Editing a nanobody against a Microvirga DUF6894 domain-containing protein

Target sequence: MPRFYLDLFLGSQSNLDEEGHEIGSLRAVEIEALRTAGELARDRLFTMREANAEDIRVEVKDEHRRPILTVTISIRVDRSGQRS

Starting nanobody, numbered sequentially along the chain: EVQLVESGGGLVQPGGSLRLSCAASGFNSSLRQMYWVRQAPGKGLEWVATIYIKWDIIYYVDSVKGRFTISRDNAKKSLYLQMNSLRAEDTAVYYCARDVSPDVDDDDVEIYFEYRGQGTLVTVSS

The predicted pose of the binder on its target:
């Protein structure tokens, strides 16, 4: 079974996957990366006090630790009537 | 099916400490995150802390940072909340919760954390 590494980046915090995960296919690891990024983003609605602009990134590496895909979620709130 | 049982609540003076436990039965490896939430008397649910189990990522609500520490024991399928420097405003029923409701069309915290235990009461009072 192929081994992949899923590194997580939430703003300034990072969690590097040192052990890796055996995941059956490239499609399966893409789904896992999307799911993880979505779960982190979903929870921000109830866990963040103020700033929701920090990016969420899930970077997938193959068995040779080469980046093969990245999921990025960015949230931006533009309020009507606000001017700089 | 995961069942959650909170324990460790009680009466404590301001500045005191308590350690809450969440015992999970029927636990399987598909659980991805767990939460501590609380409900003060006459108030709605408030999120306290999150742990993403696989990645060991932990977040706290600002009002408890530096005072509360979440931890887990994978062998015992247990989640803990160490509460130090307790304050009167920490008085609440504390719940541990698994997963979140897939139906999040509104900002209803009760629905978001519906998979929770029965709770354990923490009272911080002189």
């Amino acid at each position: 079974m192929p081994r992949f590494y899923l590194d997580l980046f939430l703003g300034s915090q990072s969690n590097l996957d040192e052990e890796g995960h055996e995941i059956g296919s490239l499609r399966a690891v893409e789904i896992e990366a999307l799911r993880t990024a979505g779960e982190l983003a979903r929870d921000r609605l109830f866990t963040m006090r103020e700033a929701n602009a920090e990016d969420i990134r899930v970077e997938v590496k193959d068995e040779h630790r080469r980046p093969i895909l990245t999921v990025t979620i960015s949230i931006r709130v533009d309020r009507s009537g606000q001017r700089s | 099916e995961v069942q959650l049982v909170e324990s460790g609540g009680g009466l404590v003076q301001p500045g005191g400490s308590l350690r809450l436990s969440c015992a999970a039965s029927g636990f399987n490896s598909s659980l991805r995150q767990m939460y501590w939430v609380r409900q003060a008397p006459g108030k709605g649910l408030e999120w306290v802390a999150t742990i993403y189990i696989k990645w060991d990522i932990i977040y706290y609500v600002d009002s408890v940072k530096g005072r509360f520490t979440i931890s887990r024991d994978n062998a015992k399928k247990s989640l803990y909340l160490q509460m130090n420097s307790l304050r009167a405003e920490d008085t609440a029923v504390y719940y541990c919760a698994r997963d979140v409701s897939p139906d999040v069309d509104d900002d209803d915290v009760e629905i978001y954390f519906e998979y929770r235990g029965q709770g354990t009461l923490v009272t911080v009072s002189s």

Nothing here was measured: all structures and effects on binding come from a structure prediction model.

Round 1. Binder Y35 hydrogen-bonds to target D43, and binder I57 rests against target L8 and N15. What would you expect from Y35K with I57N?

Prediction: Expect weaker binding, with no reliable pose. Lost hydrophobic packing at position 57 may contribute, but the edits cannot be separated. The starting design remains the current lead.

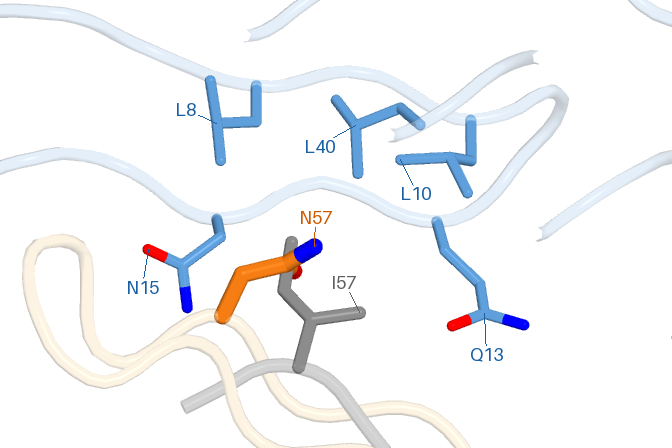
I57N near target L8, L10 and N15, with the old side chain gray, the new one orange and target residues blue. Only one of the repeated predictions is pictured each time, with dashes for its possible hydrogen bonds; the discussion ignores those that don't recur across predictions.

Round 2. Binder R32 forms salt bridges with target E32 and E39, while binder Y59 touches target L10. What do R32N and Y59A mean for engagement?

Prediction: Probably much weaker engagement. The model cannot place the binder confidently, perhaps because charge pairing and aromatic packing are removed together.

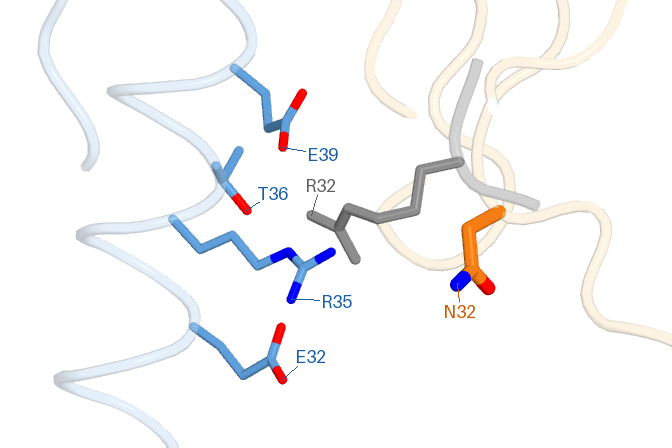
R32N near target E32, R35 and E39.

Round 3. Binder Q33 grazes target E39 and R42, and binder Y59 contacts target L10. How do Q33R and Y59A change affinity?

Prediction: They probably lower it, and the pose is uncertain. Y59A features in two setbacks, hinting that its ring is useful, though it is never tested alone.

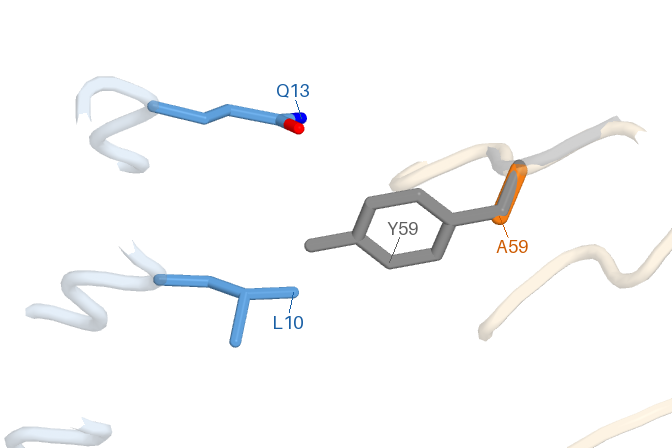
Y59A, laid onto the earlier pose, near target L10 and Q13.

Round 4. Binder Q33, K54 and D56 only brush the target, at E39/R42, H21/E32 and N15 respectively. How would you rate Q33E, K54N and D56N together?

Prediction: Very harmful, most likely, with no dependable pose. Glutamate might repel target E39, but such light contacts do not explain so large a drop.

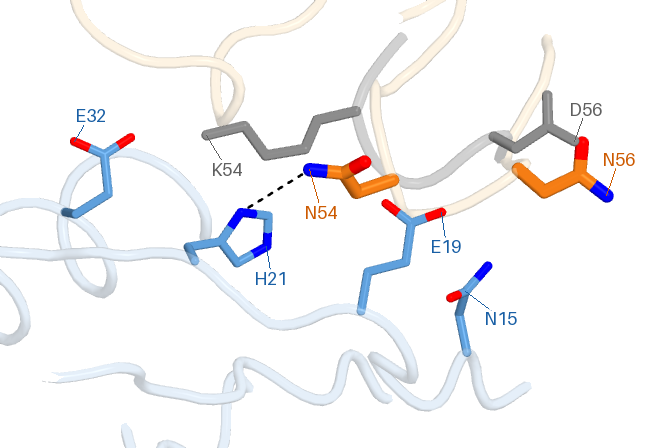
K54N and D56N near target N15, H21 and E32.

Round 5. Binder W55 lies against target L6 and E32, and binder Y59 against target L10. Following W55I and Y59E, how does the binder compare with the current lead?

Prediction: It is expected to bind far worse, and no clear pose emerges. Replacing two large rings plausibly leaves the target's leucines poorly covered.

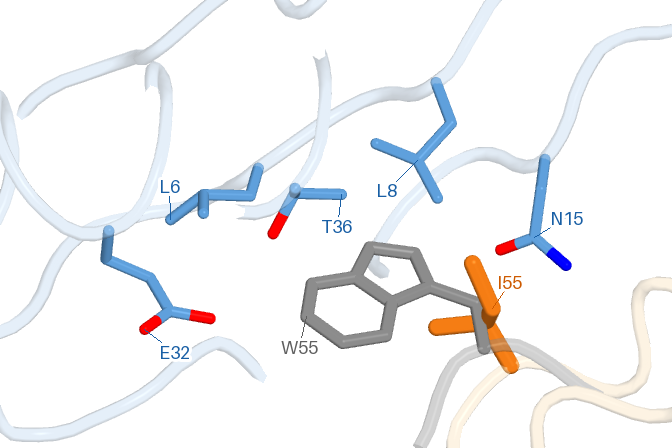
W55I, laid onto the earlier pose, near target L6 and E32.

Round 6. Binder Y35 hydrogen-bonds to target D43, while binder P102 has no lasting contact. Is Y35K with P102V favourable or unfavourable?

Prediction: Favourable in the model, and both edits enter the current lead. The pose shifts: binder Y52 gains hydrogen bonds to the target backbone at E39 and L40, while binder R32 loses its salt bridge to target E32. The new lysine sits near the like-charged target R42 and the valine makes no steady contact, so their own contacts do not explain the gain.

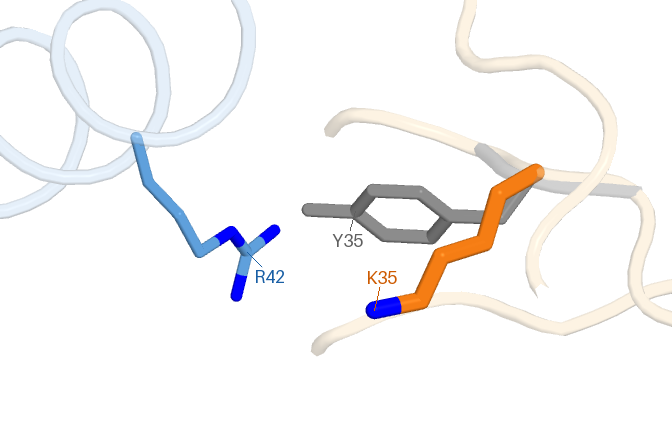
Y35K near target R42, with the old binder laid onto the new pose.

Round 7. Binder L31 touches target H21 and E32, and binder Y52 hydrogen-bonds to target E39, L40 and D43. What would you expect from L31K with Y52H?

Prediction: Expect weaker binding, without a trustworthy pose. Histidine may be too short for tyrosine's contacts, and lysine may pack less well than leucine.

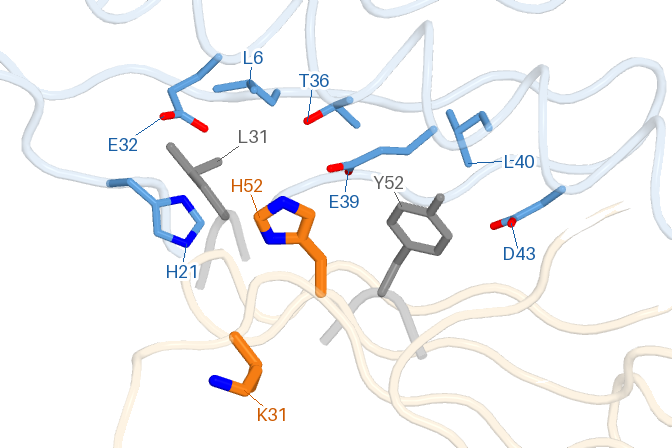
Y52H and L31K near target H21, E32, E39, L40 and D43.

Round 8. Binder W55 hydrogen-bonds to the target's L6 backbone and lies against its L8, N15 and T36. Binder I57 also meets target N15. What do W55K and I57W mean for engagement?

Prediction: Probably much weaker engagement, with the placement unresolved. Lysine lacks tryptophan's broad face, and a bulky ring at position 57 may crowd the target's strand.

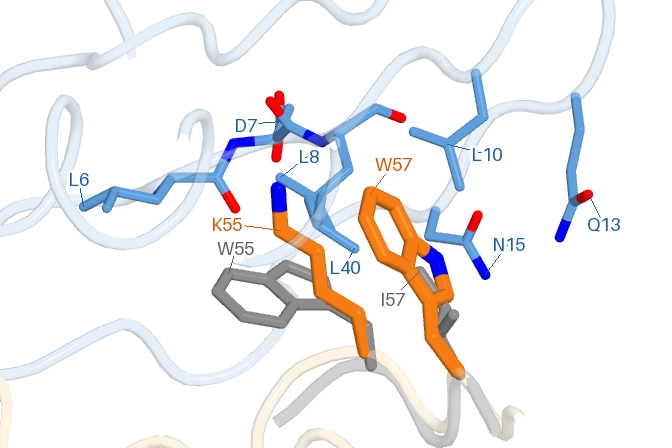
I57W and W55K, laid onto the earlier pose, near target L6, L8 and N15.

Round 9. Binder Q33 skims target E39 and R42, binder K35 sits near target R42, and binder I57 touches target N15. How do Q33G, K35Y and I57V change affinity?

Prediction: They probably raise it greatly, and all three join the current lead. In a shifted pose, the glycine backbone hydrogen-bonds to target E39. The restored tyrosine hydrogen-bonds to target R42 and D43 and touches F46, while the new valine reaches target L10 and N15. Relief of charge repulsion and a closer fit may both help.

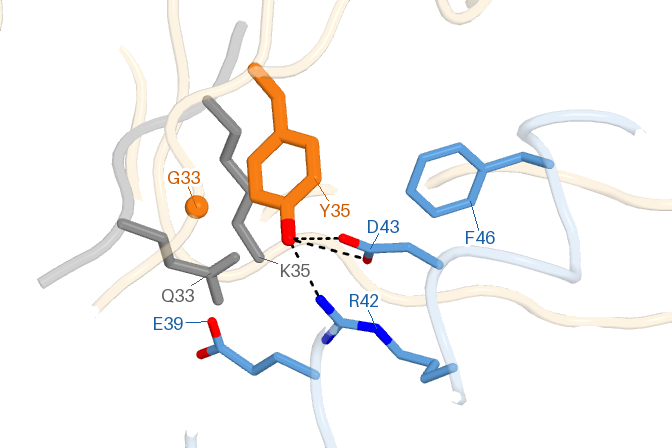
K35Y and Q33G near target E39, R42, D43 and F46.

Round 10. Binder W55 retains its bond to the target's L6 backbone, and binder V102 now contacts target L45 and F46. How would you rate W55I with V102N?

Prediction: Very harmful, most likely, and no reliable pose is found. Isoleucine's side chain cannot donate that hydrogen bond, and polar asparagine presumably suits the hydrophobic patch poorly.

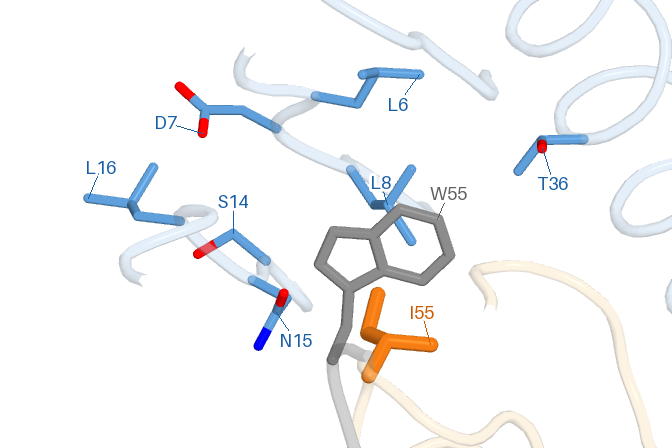
W55I near target L6, L8, N15 and T36.

Round 11. Binder Y35 hydrogen-bonds to target R42 and D43, and binder Y52 to target D43. Following Y35D and Y52K, how does the binder compare with the current lead?

Prediction: It is expected to bind worse, despite salt bridges from the aspartate to target R42 and from the lysine to target D43. The lysine also approaches the positive R42. The new charge pairs may not repay the cost of shedding water and losing two rings.

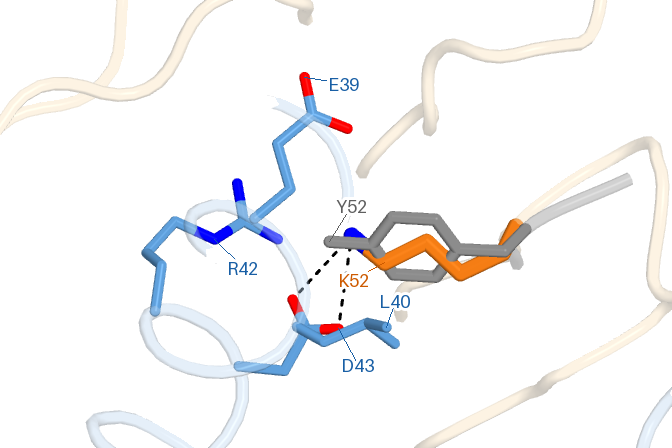
Y52K near target E39, L40, R42 and D43.

Round 12. Binder Y52 contacts target E39, L40 and D43, while binder K54 now forms a salt bridge with target D17. Is Y52W with K54N favourable or unfavourable?

Prediction: Favourable as modelled, and both edits pass into the current lead. Tryptophan gives up the hydrogen bond to target D43 but spreads across T36, E39 and L40. Asparagine hydrogen-bonds to target D17 and H21. Either the wider packing or the new bonds could account for the gain.

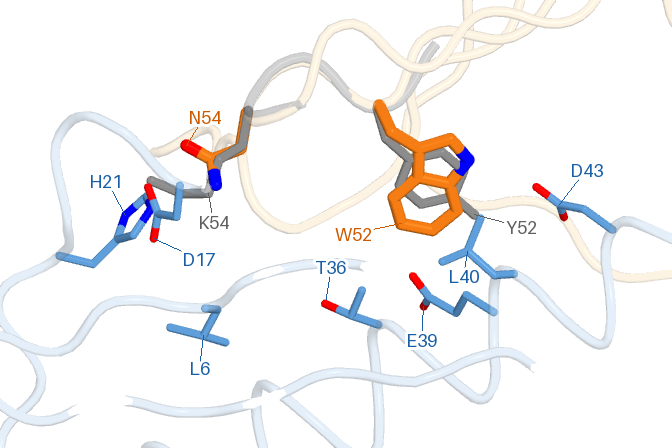
Y52W and K54N near target D17, H21, T36, E39 and L40.

Round 13. Binder S30 grazes target H21, and binder V102 rests on target L45 and F46. What would you expect from S30V with V102W?

Prediction: Expect weaker binding. Position 30 stays peripheral. The tryptophan meets target R42 and F46, but binder Y35, W47 and V100 all lose contact with F46, suggesting that the large ring displaces them.

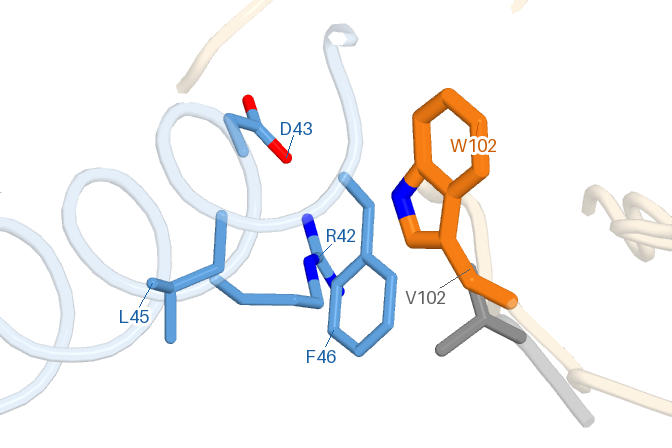
V102W near target R42, L45 and F46.

Round 14. Binder W52 covers target T36, E39 and L40. Binder V100 touches target F46 and bonds through its backbone to target R42. What do W52Y and V100L mean for engagement?

Prediction: Probably weaker engagement. Tyrosine recovers its hydrogen bond to target D43. Leucine keeps the backbone bond but loses target F46, which may be the costlier change.

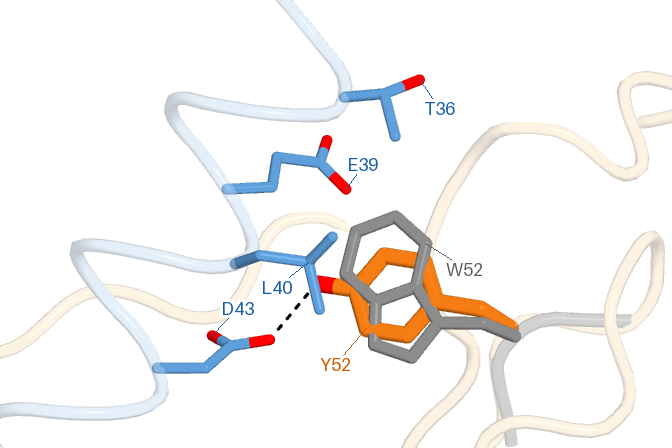
W52Y near target T36, E39, L40 and D43.

Round 15. Binder L31 contacts target H21 and E32, with a backbone hydrogen bond to target T36. Binder V57 meets target L10 and N15. How do L31I and V57L change affinity?

Prediction: They probably lower it sharply. Isoleucine keeps the packing but loses the bond to target T36, and leucine loses target N15. Contacts gained elsewhere apparently cannot compensate, suggesting that shape matters even among similar hydrophobic residues.

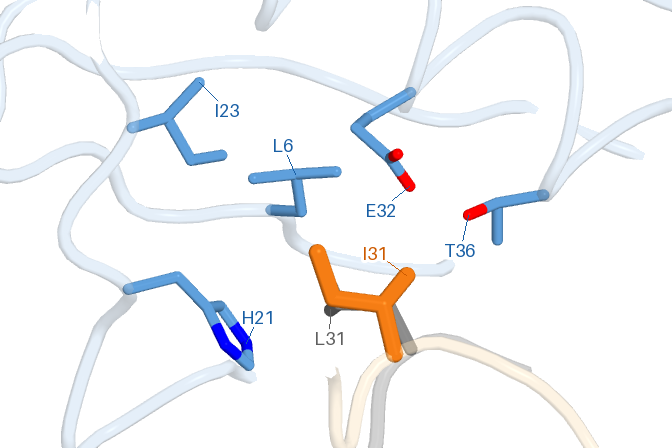
L31I near target H21, E32 and T36.

Round 16. Binder W52 lies across target T36, E39 and L40, and binder I111 touches target F46. How would you rate W52Y with I111L?

Prediction: Neutral, most likely, so the current lead stays. Leucine still touches target F46, while tyrosine trades packing against target T36 for a hydrogen bond to D43. Either ring seems acceptable, which points tentatively to V100L in round 14.

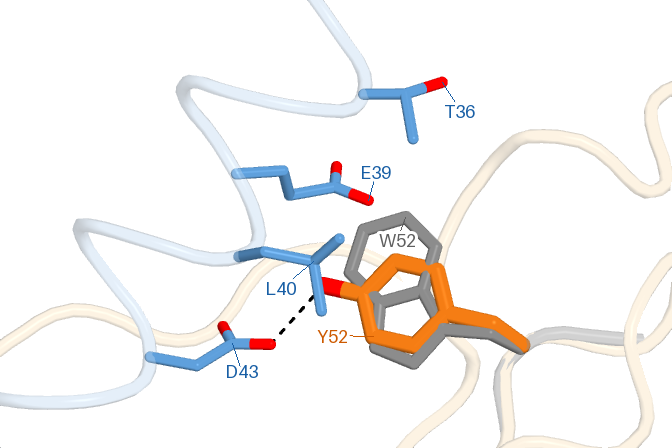
W52Y beside target T36, E39, L40 and D43.

Round 17. Binder R32 lies along target R35 and forms a salt bridge with target E39, while binder V100 contacts target R42 and F46. Following R32L and V100I, how does the binder compare with the current lead?

Prediction: It is expected to bind far worse. Leucine hardly reaches target R35, and isoleucine leans on target R42 instead of F46. Binder Y35 also loses its bond to R42 and its contact with F46. The missing salt bridge and disturbed packing may both contribute.

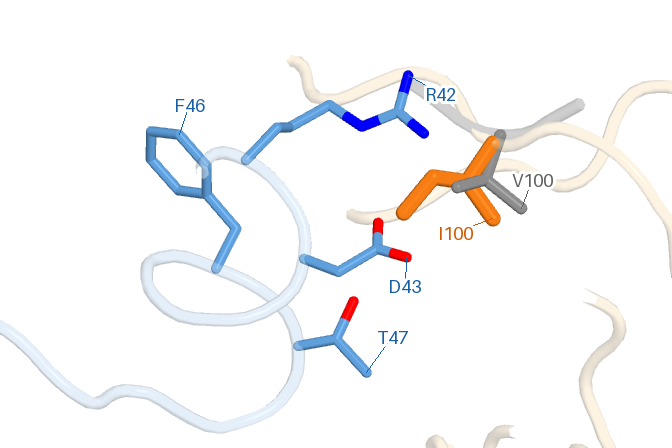
V100I near target R42 and F46.

The best design comes from round 12. It carries Q33G, Y52W, K54N, I57V and P102V, has a confidently modelled interface, and is predicted to bind far better than the start.

Its sequence: EVQLVESGGGLVQPGGSLRLSCAASGFNSSLRGMYWVRQAPGKGLEWVATIWINWDVIYYVDSVKGRFTISRDNAKKSLYLQMNSLRAEDTAVYYCARDVSVDVDDDDVEIYFEYRGQGTLVTVSS

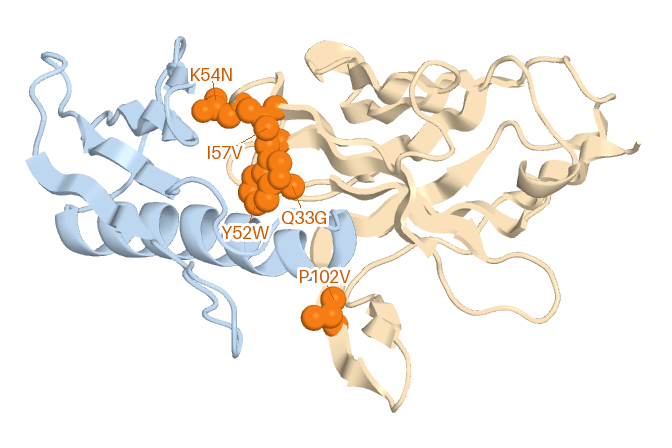
The final complex, with the target pale blue, the binder pale orange and side chains that differ from the start as orange spheres.

What does this target want? Since edits always come in groups, preferences at single positions are inferences. In the binder's CDR2, the predictions favour tryptophan at 55 against the target's L6 backbone and L8, a compact valine at 57, and tryptophan or tyrosine at 52 on the target helix. Asparagine at 54 suits target D17 and H21 in the final pose. In CDR1, they favour leucine at 31, arginine at 32 for target E39, glycine at 33, and tyrosine at 35 for target R42 and D43.

Around target F46, the predictions favour shared hydrophobic packing from binder Y35, W47, V100, V102 and isoleucine or leucine at 111. They argue against enlarging the binder's valines at 57, 100 and 102, replacing its R32 or W55, or trading its interface rings for charged side chains.